The target was a DNA-binding protein from Lachnospiraceae, or possibly one domain of it: MPQLSIDKYKDMKVINKKFLSQKEGAELYSMGIETFRTLANEANAVYKIGKKVLINAEVFEEYLESFRVWR

The starting binder was a nanobody of 120 residues: QVQLQESGGGLVQAGGSLRLSCAASGSTSRIAVMGWYRQAPGKEREQVAGITSNGVTRYADSVKGRFTISRDNDTVYLQMNSLKPEDTAVYYCAAAVRRAPGSRGFDGYWGQGTQVTVSS

Predicted structure:
């Protein structure tokens, strides 16, 4: 139970973040890290600050919306 | 809250060109994506092209190199070159609008469609 509780709490915290790591984004958006990395670059959502790589979640989500299947 | 008006459809011979326009009006400040979809008789509606608020474009493989999507403020254009009979369809403008600043939810809006007919 402690590991499950920690993971649930971490997931709620990640949902609220404006900028994500590559690992956080892959987890949040339910895709492999390579797929997430590729899509984040295509979306122009990636920031590089020194060794840090951050992804703007809002920008990524707008790009992801362009994949929506409409009915 | 958002209204979309298409124009520019019509009849054109294969190899020809058309330019579609879609003007958005109403509460347009939160439009995240605008794009074009098409539906031929008896087929499912398919995405043709889309453009995000920060200018990123996507195209269906069937139109890459022939069609270009662009945006000027709240008007989106689809330049269609080297048209083929299989491009014949009703073309719909669509917009995805963020429900509120910072919201993760989007509402979708559609135009009424414009007919494009490509004769051989």
């Amino acid at each position: 139970m402690p590991q499950l509780s920690i993971d649930k709490y971490k997931d709620m915290k990640v949902i609220n973040k404006k900028f994500l790591s590559q690992k956080e984004g892959a987890e949040l958006y339910s895709m492999g890290i390579e797929t997430f990395r590729t899509l984040a670059n295509e979306a122009n959502a990636v920031y590089k600050i020194g060794k840090k790589v951050l992804i703007n979640a809002e920008v990524f989500e707008e790009y992801l919306e362009s994949f929506r299947v409409w009915r | 809250q958002v209204q979309l008006q298409e124009s520019g459809g019509g009849l054109v011979q294969a190899g020809g060109s058309l330019r579609l326009s879609c003007a958005a009006s109403g509460s347009t400040s939160r439009i995240a994506v605008m794009g074009w979809y098409r539906q031929a008789p008896g087929k499912e509606r398919e995405q043709v092209a889309g453009i995000t608020s920060n200018g990123v474009t996507r195209y269906a493989d069937s139109v890459k190199g022939r069609f270009t999507i662009s945006r000027d403020n709240d008007t989106v254009y689809l330049q269609m070159n080297s048209l083929k009979p299989e491009d014949t369809a009703v073309y719909y403008c669509a917009a995805a609008v963020r429900r509120a600043p910072g919201s993760r939810g989007f509402d979708g809006y559609w135009g009424q469609g414009t007919q494009v007919t490509v004769s051989s």

The site was a largely helical surface. It offered acidic side chains (Glu58, Glu61, Glu62, Glu65), an aromatic patch (Tyr63, Phe67) and a loop bearing Arg68 and Trp70. The nanobody met it with all three complementarity-determining regions (CDRs) and part of its framework. Residues are numbered sequentially along each chain, not by an antibody scheme, and every change was made in the nanobody. All structures and binding outcomes here were computed, with no experimental measurement behind them.

The first variant was T52V+S53R, in CDR2. Thr52 had rested against the target's Tyr63, and Ser53 had hydrogen-bonded to its Glu62. Predicted affinity increased, and this became the working design. Val52 touched both target residues and Arg53 formed a salt bridge with Glu62, although the binder's Arg98 lost a hydrogen bond to the backbone of target Glu58. Nonpolar contact and charge pairing may both have helped, but their shares could not be separated.

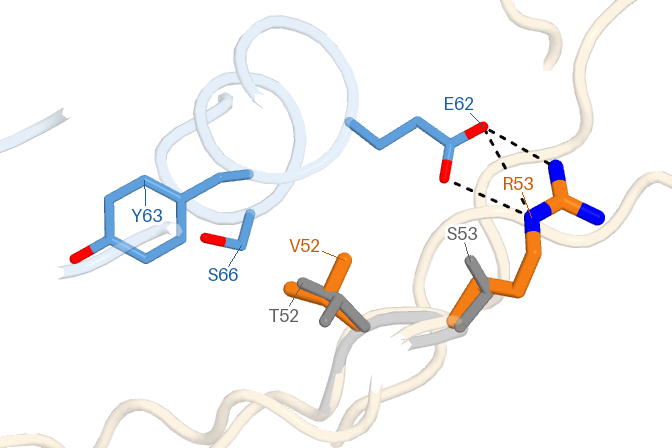
T52V+S53R near target Glu62, Tyr63 and Ser66, with old side chains in gray, new ones in orange and target residues in blue. These views use one predicted model apiece and draw its polar contacts as dashes; some don't hold up in repeat predictions, and the text doesn't count them.

A96V+F106I altered CDR3. Ala96 lay against the target's Glu65 and Trp70, while Phe106 covered its Glu62 and Glu65 and made a backbone hydrogen bond to its Arg68. The variant came out behind in the prediction. Val96 kept the same partners, but Ile106 touched only Arg68. Losing the ring's broad contact with the helix was a plausible cause, though the valine may have contributed.

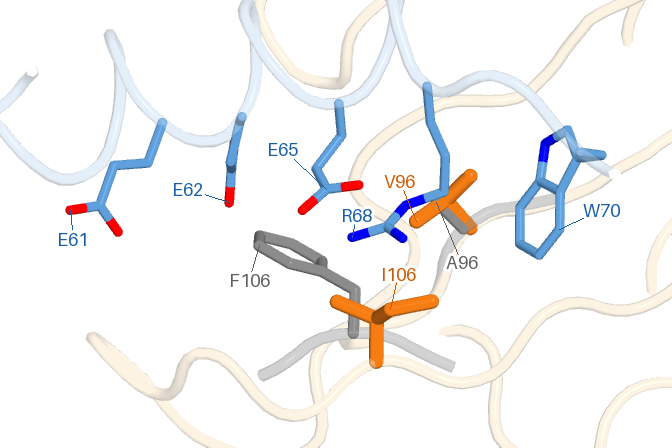
A96V+F106I with target Glu62, Glu65, Arg68 and Trp70.

V56I+F106L paired another replacement of that phenylalanine with a change at CDR2's Val56, which sat against the target's Asn44 and Tyr63. By the model, this variant was far less likely to bind. Ile56 added contact with target Ala43, whereas Leu106 retained only Glu65. Suspicion again fell on the missing ring, but crowding at position 56 was also possible.

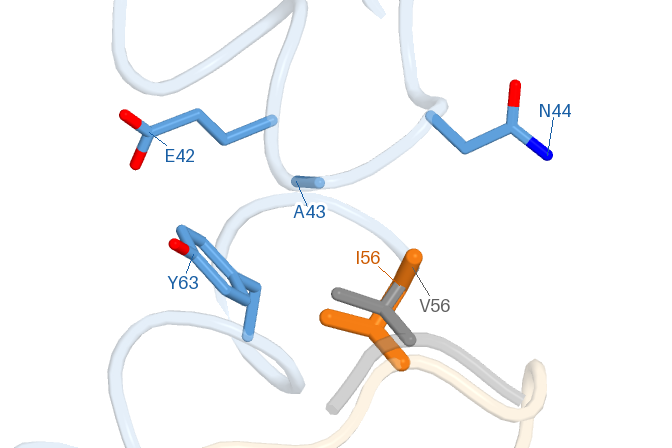
V56I with target Ala43, Asn44 and Tyr63.

Y109F removed the hydroxyl from a CDR3 tyrosine that only grazed the target's Trp70. Predicted affinity was essentially unchanged, and the tyrosine stayed. Phe109 made the same marginal contact, suggesting that the hydroxyl did little at the interface.

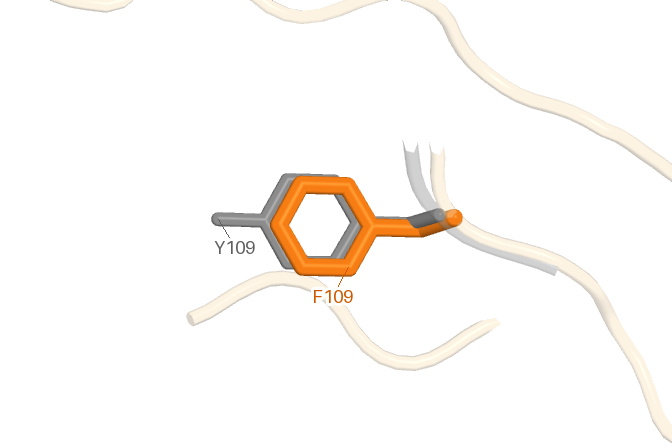
Y109F, with no target residue near enough to be drawn.

F106L+Y109N replaced both the ring over target Glu62 and Glu65 and the tyrosine at the edge of target Trp70. Predicted affinity decreased sharply. Leu106 again held only Glu65, Asn109 found no stable partner, and the binder's Ala96 lost contact with Glu65. Every variant lacking Phe106 had now fallen behind, which suggested that the ring mattered, although each had also carried another change.

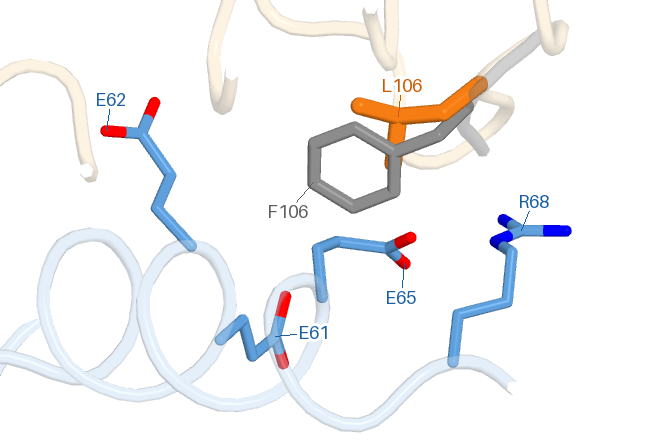
F106L with target Glu61, Glu62, Glu65 and Arg68.

R58K exchanged one positive side chain for another in CDR2. The binder's Arg58 lay along the target's Tyr63 and Phe67 and hydrogen-bonded to the backbone of its Ser66. The variant was less likely to bind, by the model. Lys58 preserved the hydrogen bond but lost the aromatic contacts. Arginine's flat guanidinium group probably suited those rings better than lysine's compact amine.

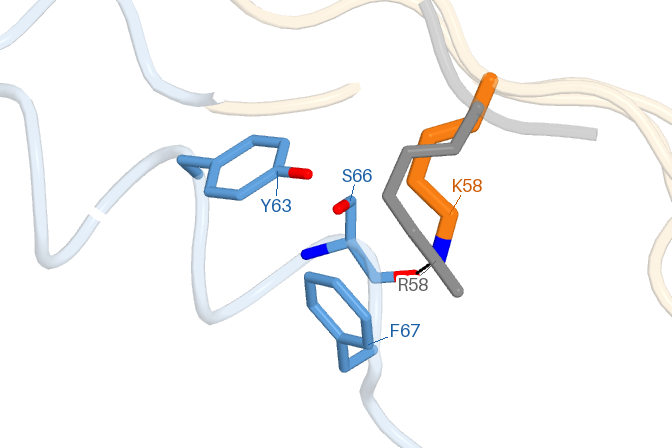
R58K with target Tyr63, Ser66 and Phe67.

A96S+G105L changed the alanine beside target Glu65 and Trp70, together with a CDR3 glycine that had no steady partner. This variant came out ahead in the prediction and became the working design. Ser96 hydrogen-bonded to Glu65, and the binder's Arg98 regained its bond to the backbone of target Glu58. Leu105 made no lasting contact. The hydroxyl offered the more direct explanation, though leucine might have restrained the loop.

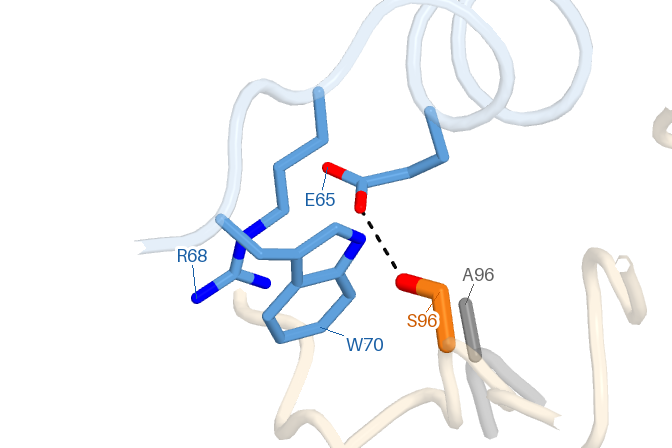
A96S with target Glu65, Arg68 and Trp70.

A95V enlarged a CDR3 residue that just brushed the target's Trp70. The prediction placed it about level with the working design, which kept alanine. Val95 had no consistent target contact, so the added bulk apparently brought nothing to the interface.

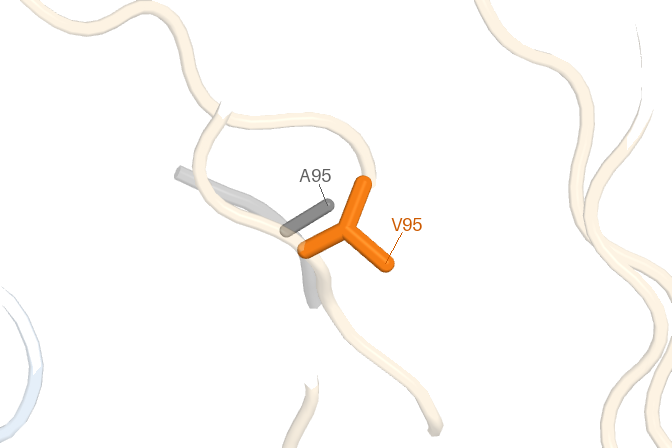
A95V, with no target residue within drawing distance.

R58A shortened the binder arginine, which at this point touched target Tyr63, Ser66 and Phe67 and bonded to the Ser66 backbone. The variant came out far behind in the prediction. Ala58 lost all these interactions, and a new contact between the binder's Val56 and target Ala43 did not compensate. The order of arginine, then lysine, then alanine suggested that both the aromatic contact and the hydrogen bond counted.

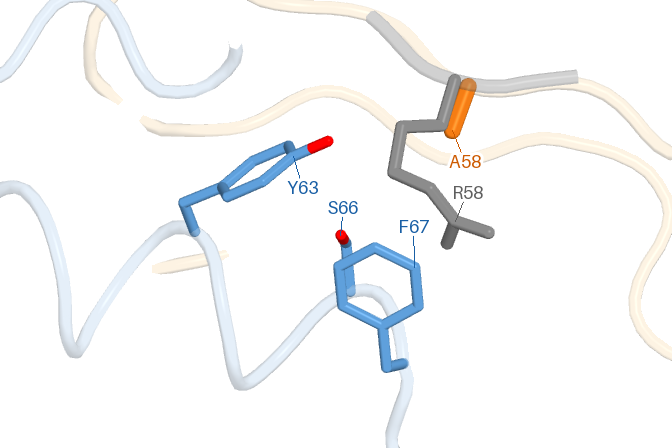
R58A with target Tyr63, Ser66 and Phe67.

G108F put a large ring in place of a CDR3 glycine that scarcely reached the target's Arg68 and Trp70. Predicted affinity increased, and the change was carried forward. Phe108 settled against both residues, probably filling open space with a surface suited to guanidinium and indole groups alike. Nearby contacts also shifted. Framework Tyr37 traded its hydrogen bond with target Trp70 for one with the Arg68 backbone, the binder's Phe106 gave up its bond to Arg68, and framework Glu44 gained a salt bridge with target Arg71.

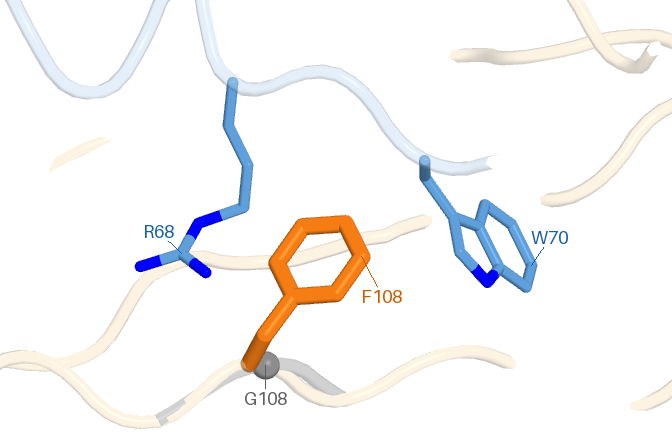
G108F with target Arg68 and Trp70.

F108L substituted an aliphatic side chain for that ring between target Arg68 and Trp70. By the model, binding became less likely. Leu108 reached only Arg68, while framework Glu44 lost its hold on target Arg71 and framework Arg45 lost a hydrogen bond to the Arg71 backbone. Hydrophobic character alone seemed insufficient to hold this loop.

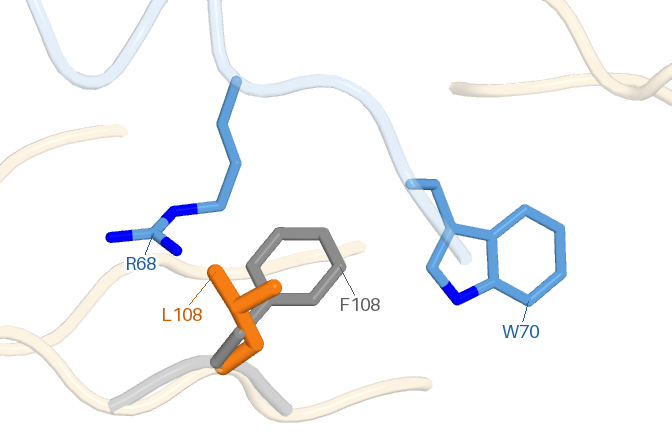
F108L with target Arg68 and Trp70.

S96A removed the hydroxyl that bonded to the target's Glu65, leaving the binder's Leu105 in place. Predicted affinity decreased. Ala96 still touched Glu65 but could not hydrogen-bond through its side chain, and some framework contacts with target Arg71 disappeared. This reversal showed that serine contributed in its own right, most likely through that bond.

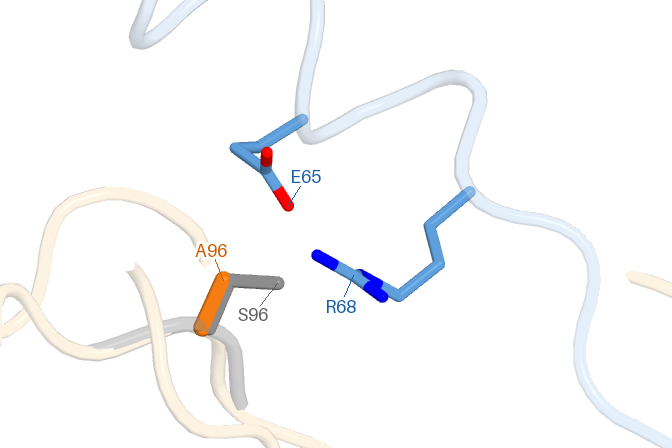
S96A with target Glu65 and Arg68.

V56F introduced a ring where valine lay against the target's Asn44 and Tyr63. The variant was much less likely to bind, by the model. Phe56 kept Tyr63 but exchanged Asn44 for Glu42, and framework contacts with target Arg71, across the site, were lost. The ring may have been too large to fit without shifting the binder, a reading consistent with the earlier variant containing Ile56.

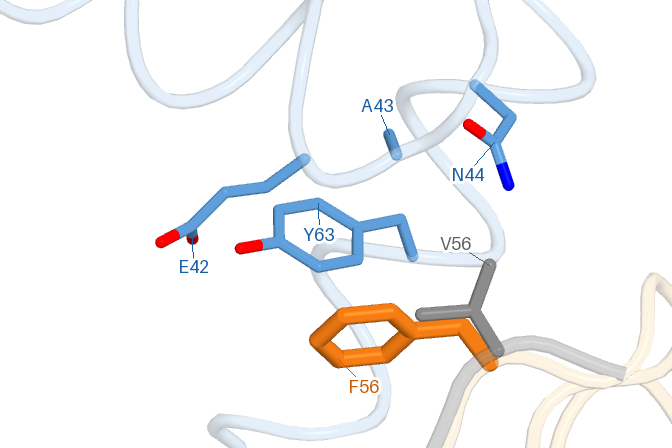
V56F with target Glu42, Ala43, Asn44 and Tyr63.

V33Y+R98F changed CDR1 and CDR3 together. Val33 touched the target's Glu65 and Ser66, while Arg98 formed salt bridges with its Glu58 and Glu62 and bonded to the Glu58 backbone. Predicted affinity decreased steeply. Tyr33 extended to target Trp70, and the framework contacts around that loop were rearranged. Phe98 merely lay against Glu62. The lost charge pairing was a likely cause, but the bulk of tyrosine could not be excluded.

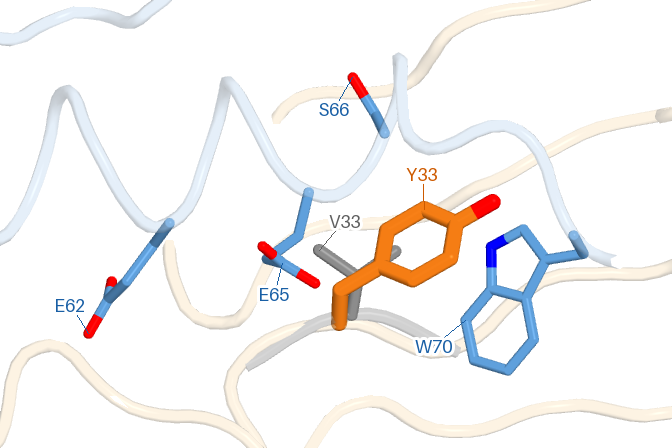
V33Y with target Glu62, Glu65, Ser66 and Trp70.

V52T+F108I altered the valine against target Glu62 and Tyr63 and the phenylalanine against target Arg68 and Trp70. It came out behind in the prediction. Thr52 kept only Tyr63, Ile108 kept only Trp70, and framework Arg45 lost contact with target Trp70 and Arg71. Like leucine, isoleucine failed to span both partners of the ring, though the threonine may have shared in the decline.

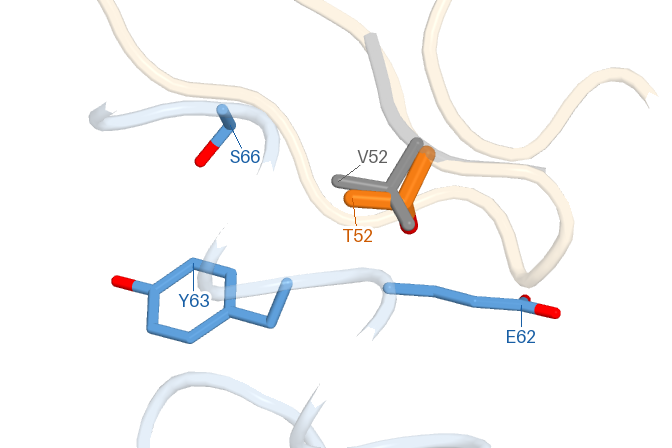
V52T with target Glu62, Tyr63 and Ser66.

V52I+R58K combined two conservative changes in CDR2, at the valine beside target Glu62 and Tyr63 and the arginine along target Tyr63, Ser66 and Phe67. Binding was less likely, by the model. Ile52 lost Glu62, and Lys58 lost Tyr63 while keeping its other interactions. Since R58K alone had already lowered predicted affinity, this result said little about isoleucine.

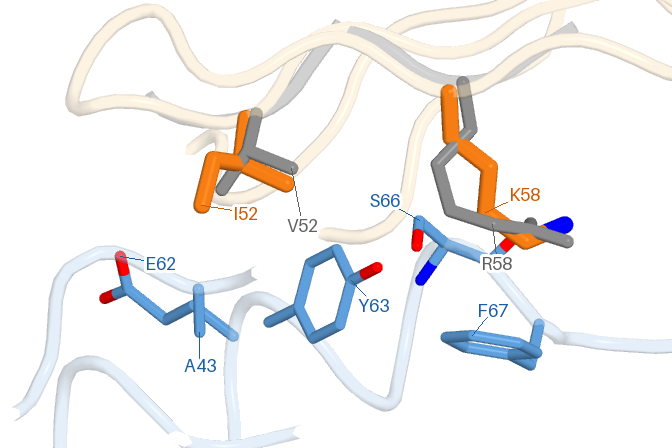
V52I+R58K with target Glu62, Tyr63, Ser66 and Phe67.

R104I replaced a CDR3 arginine that formed a salt bridge with the target's Glu61 and a hydrogen bond to the backbone of its Ile15. The variant came out far behind in the prediction. Ile104 made only glancing contact with Glu61, and framework contacts with target Arg71 were also lost. A short nonpolar side chain could supply neither of arginine's polar interactions, which probably anchored this edge of the site.

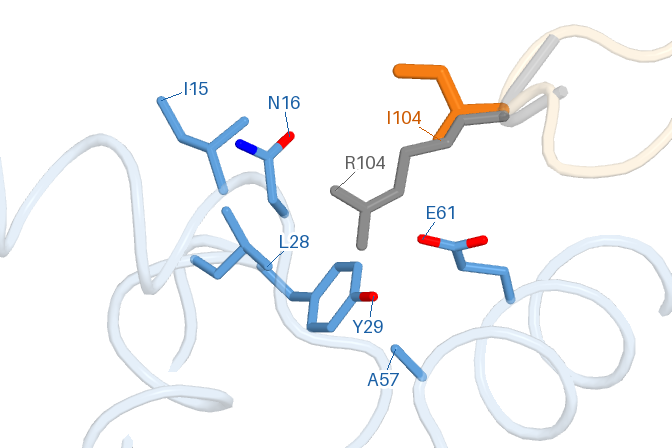
R104I with target Ile15, Leu28, Tyr29 and Glu61.

The best design overall carried T52V+S53R+A96S+G105L+G108F. It came out far ahead of the starting nanobody in the prediction, and its interface was modelled with confidence.

Its sequence was: QVQLQESGGGLVQAGGSLRLSCAASGSTSRIAVMGWYRQAPGKEREQVAGIVRNGVTRYADSVKGRFTISRDNDTVYLQMNSLKPEDTAVYYCAASVRRAPGSRLFDFYWGQGTQVTVSS

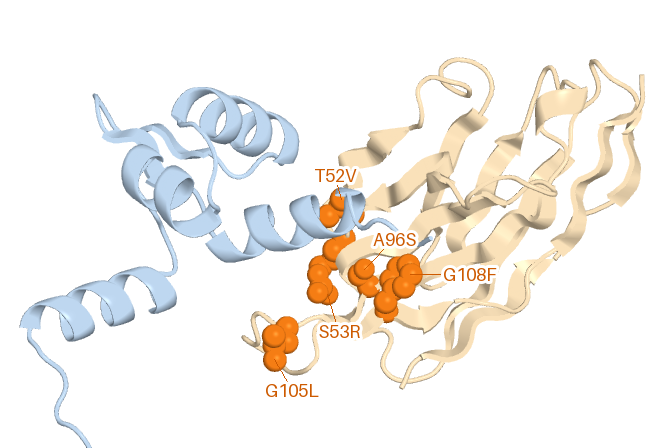
The final complex, with the target in pale blue, the binder in pale orange and the side chains that differ from the start as orange spheres.

Against this target, the predictions favored a binder that met the acidic helix with positive charges and hydrogen-bond donors. Arg104 paired with target Glu61, Arg98 with Glu58 and Glu62, Arg53 with Glu62, and the small hydroxyl of Ser96 with Glu65. They also favored flat side chains: the binder's Arg58 across target Tyr63 and Phe67, Phe108 against Arg68 and Trp70, and Phe106 over Glu62 and Glu65. Compact valines suited binder positions 52 and 56 beside target Tyr63, while framework Tyr37, Glu44 and Arg45 helped hold the target's terminal loop. The evidence was firmest for binder positions 56, 58, 96, 104 and 108, each of which was changed alone.

The changes to avoid, by the model, were a bulky ring at binder position 56, lysine or alanine at 58, loss of the hydroxyl at 96, a nonpolar residue at 104 and an aliphatic one at 108. Replacing Arg98 or Phe106 also looked unfavorable, though only in combination with other changes. Small substitutions at the binder's peripheral positions 95 and 109 offered no predicted gain.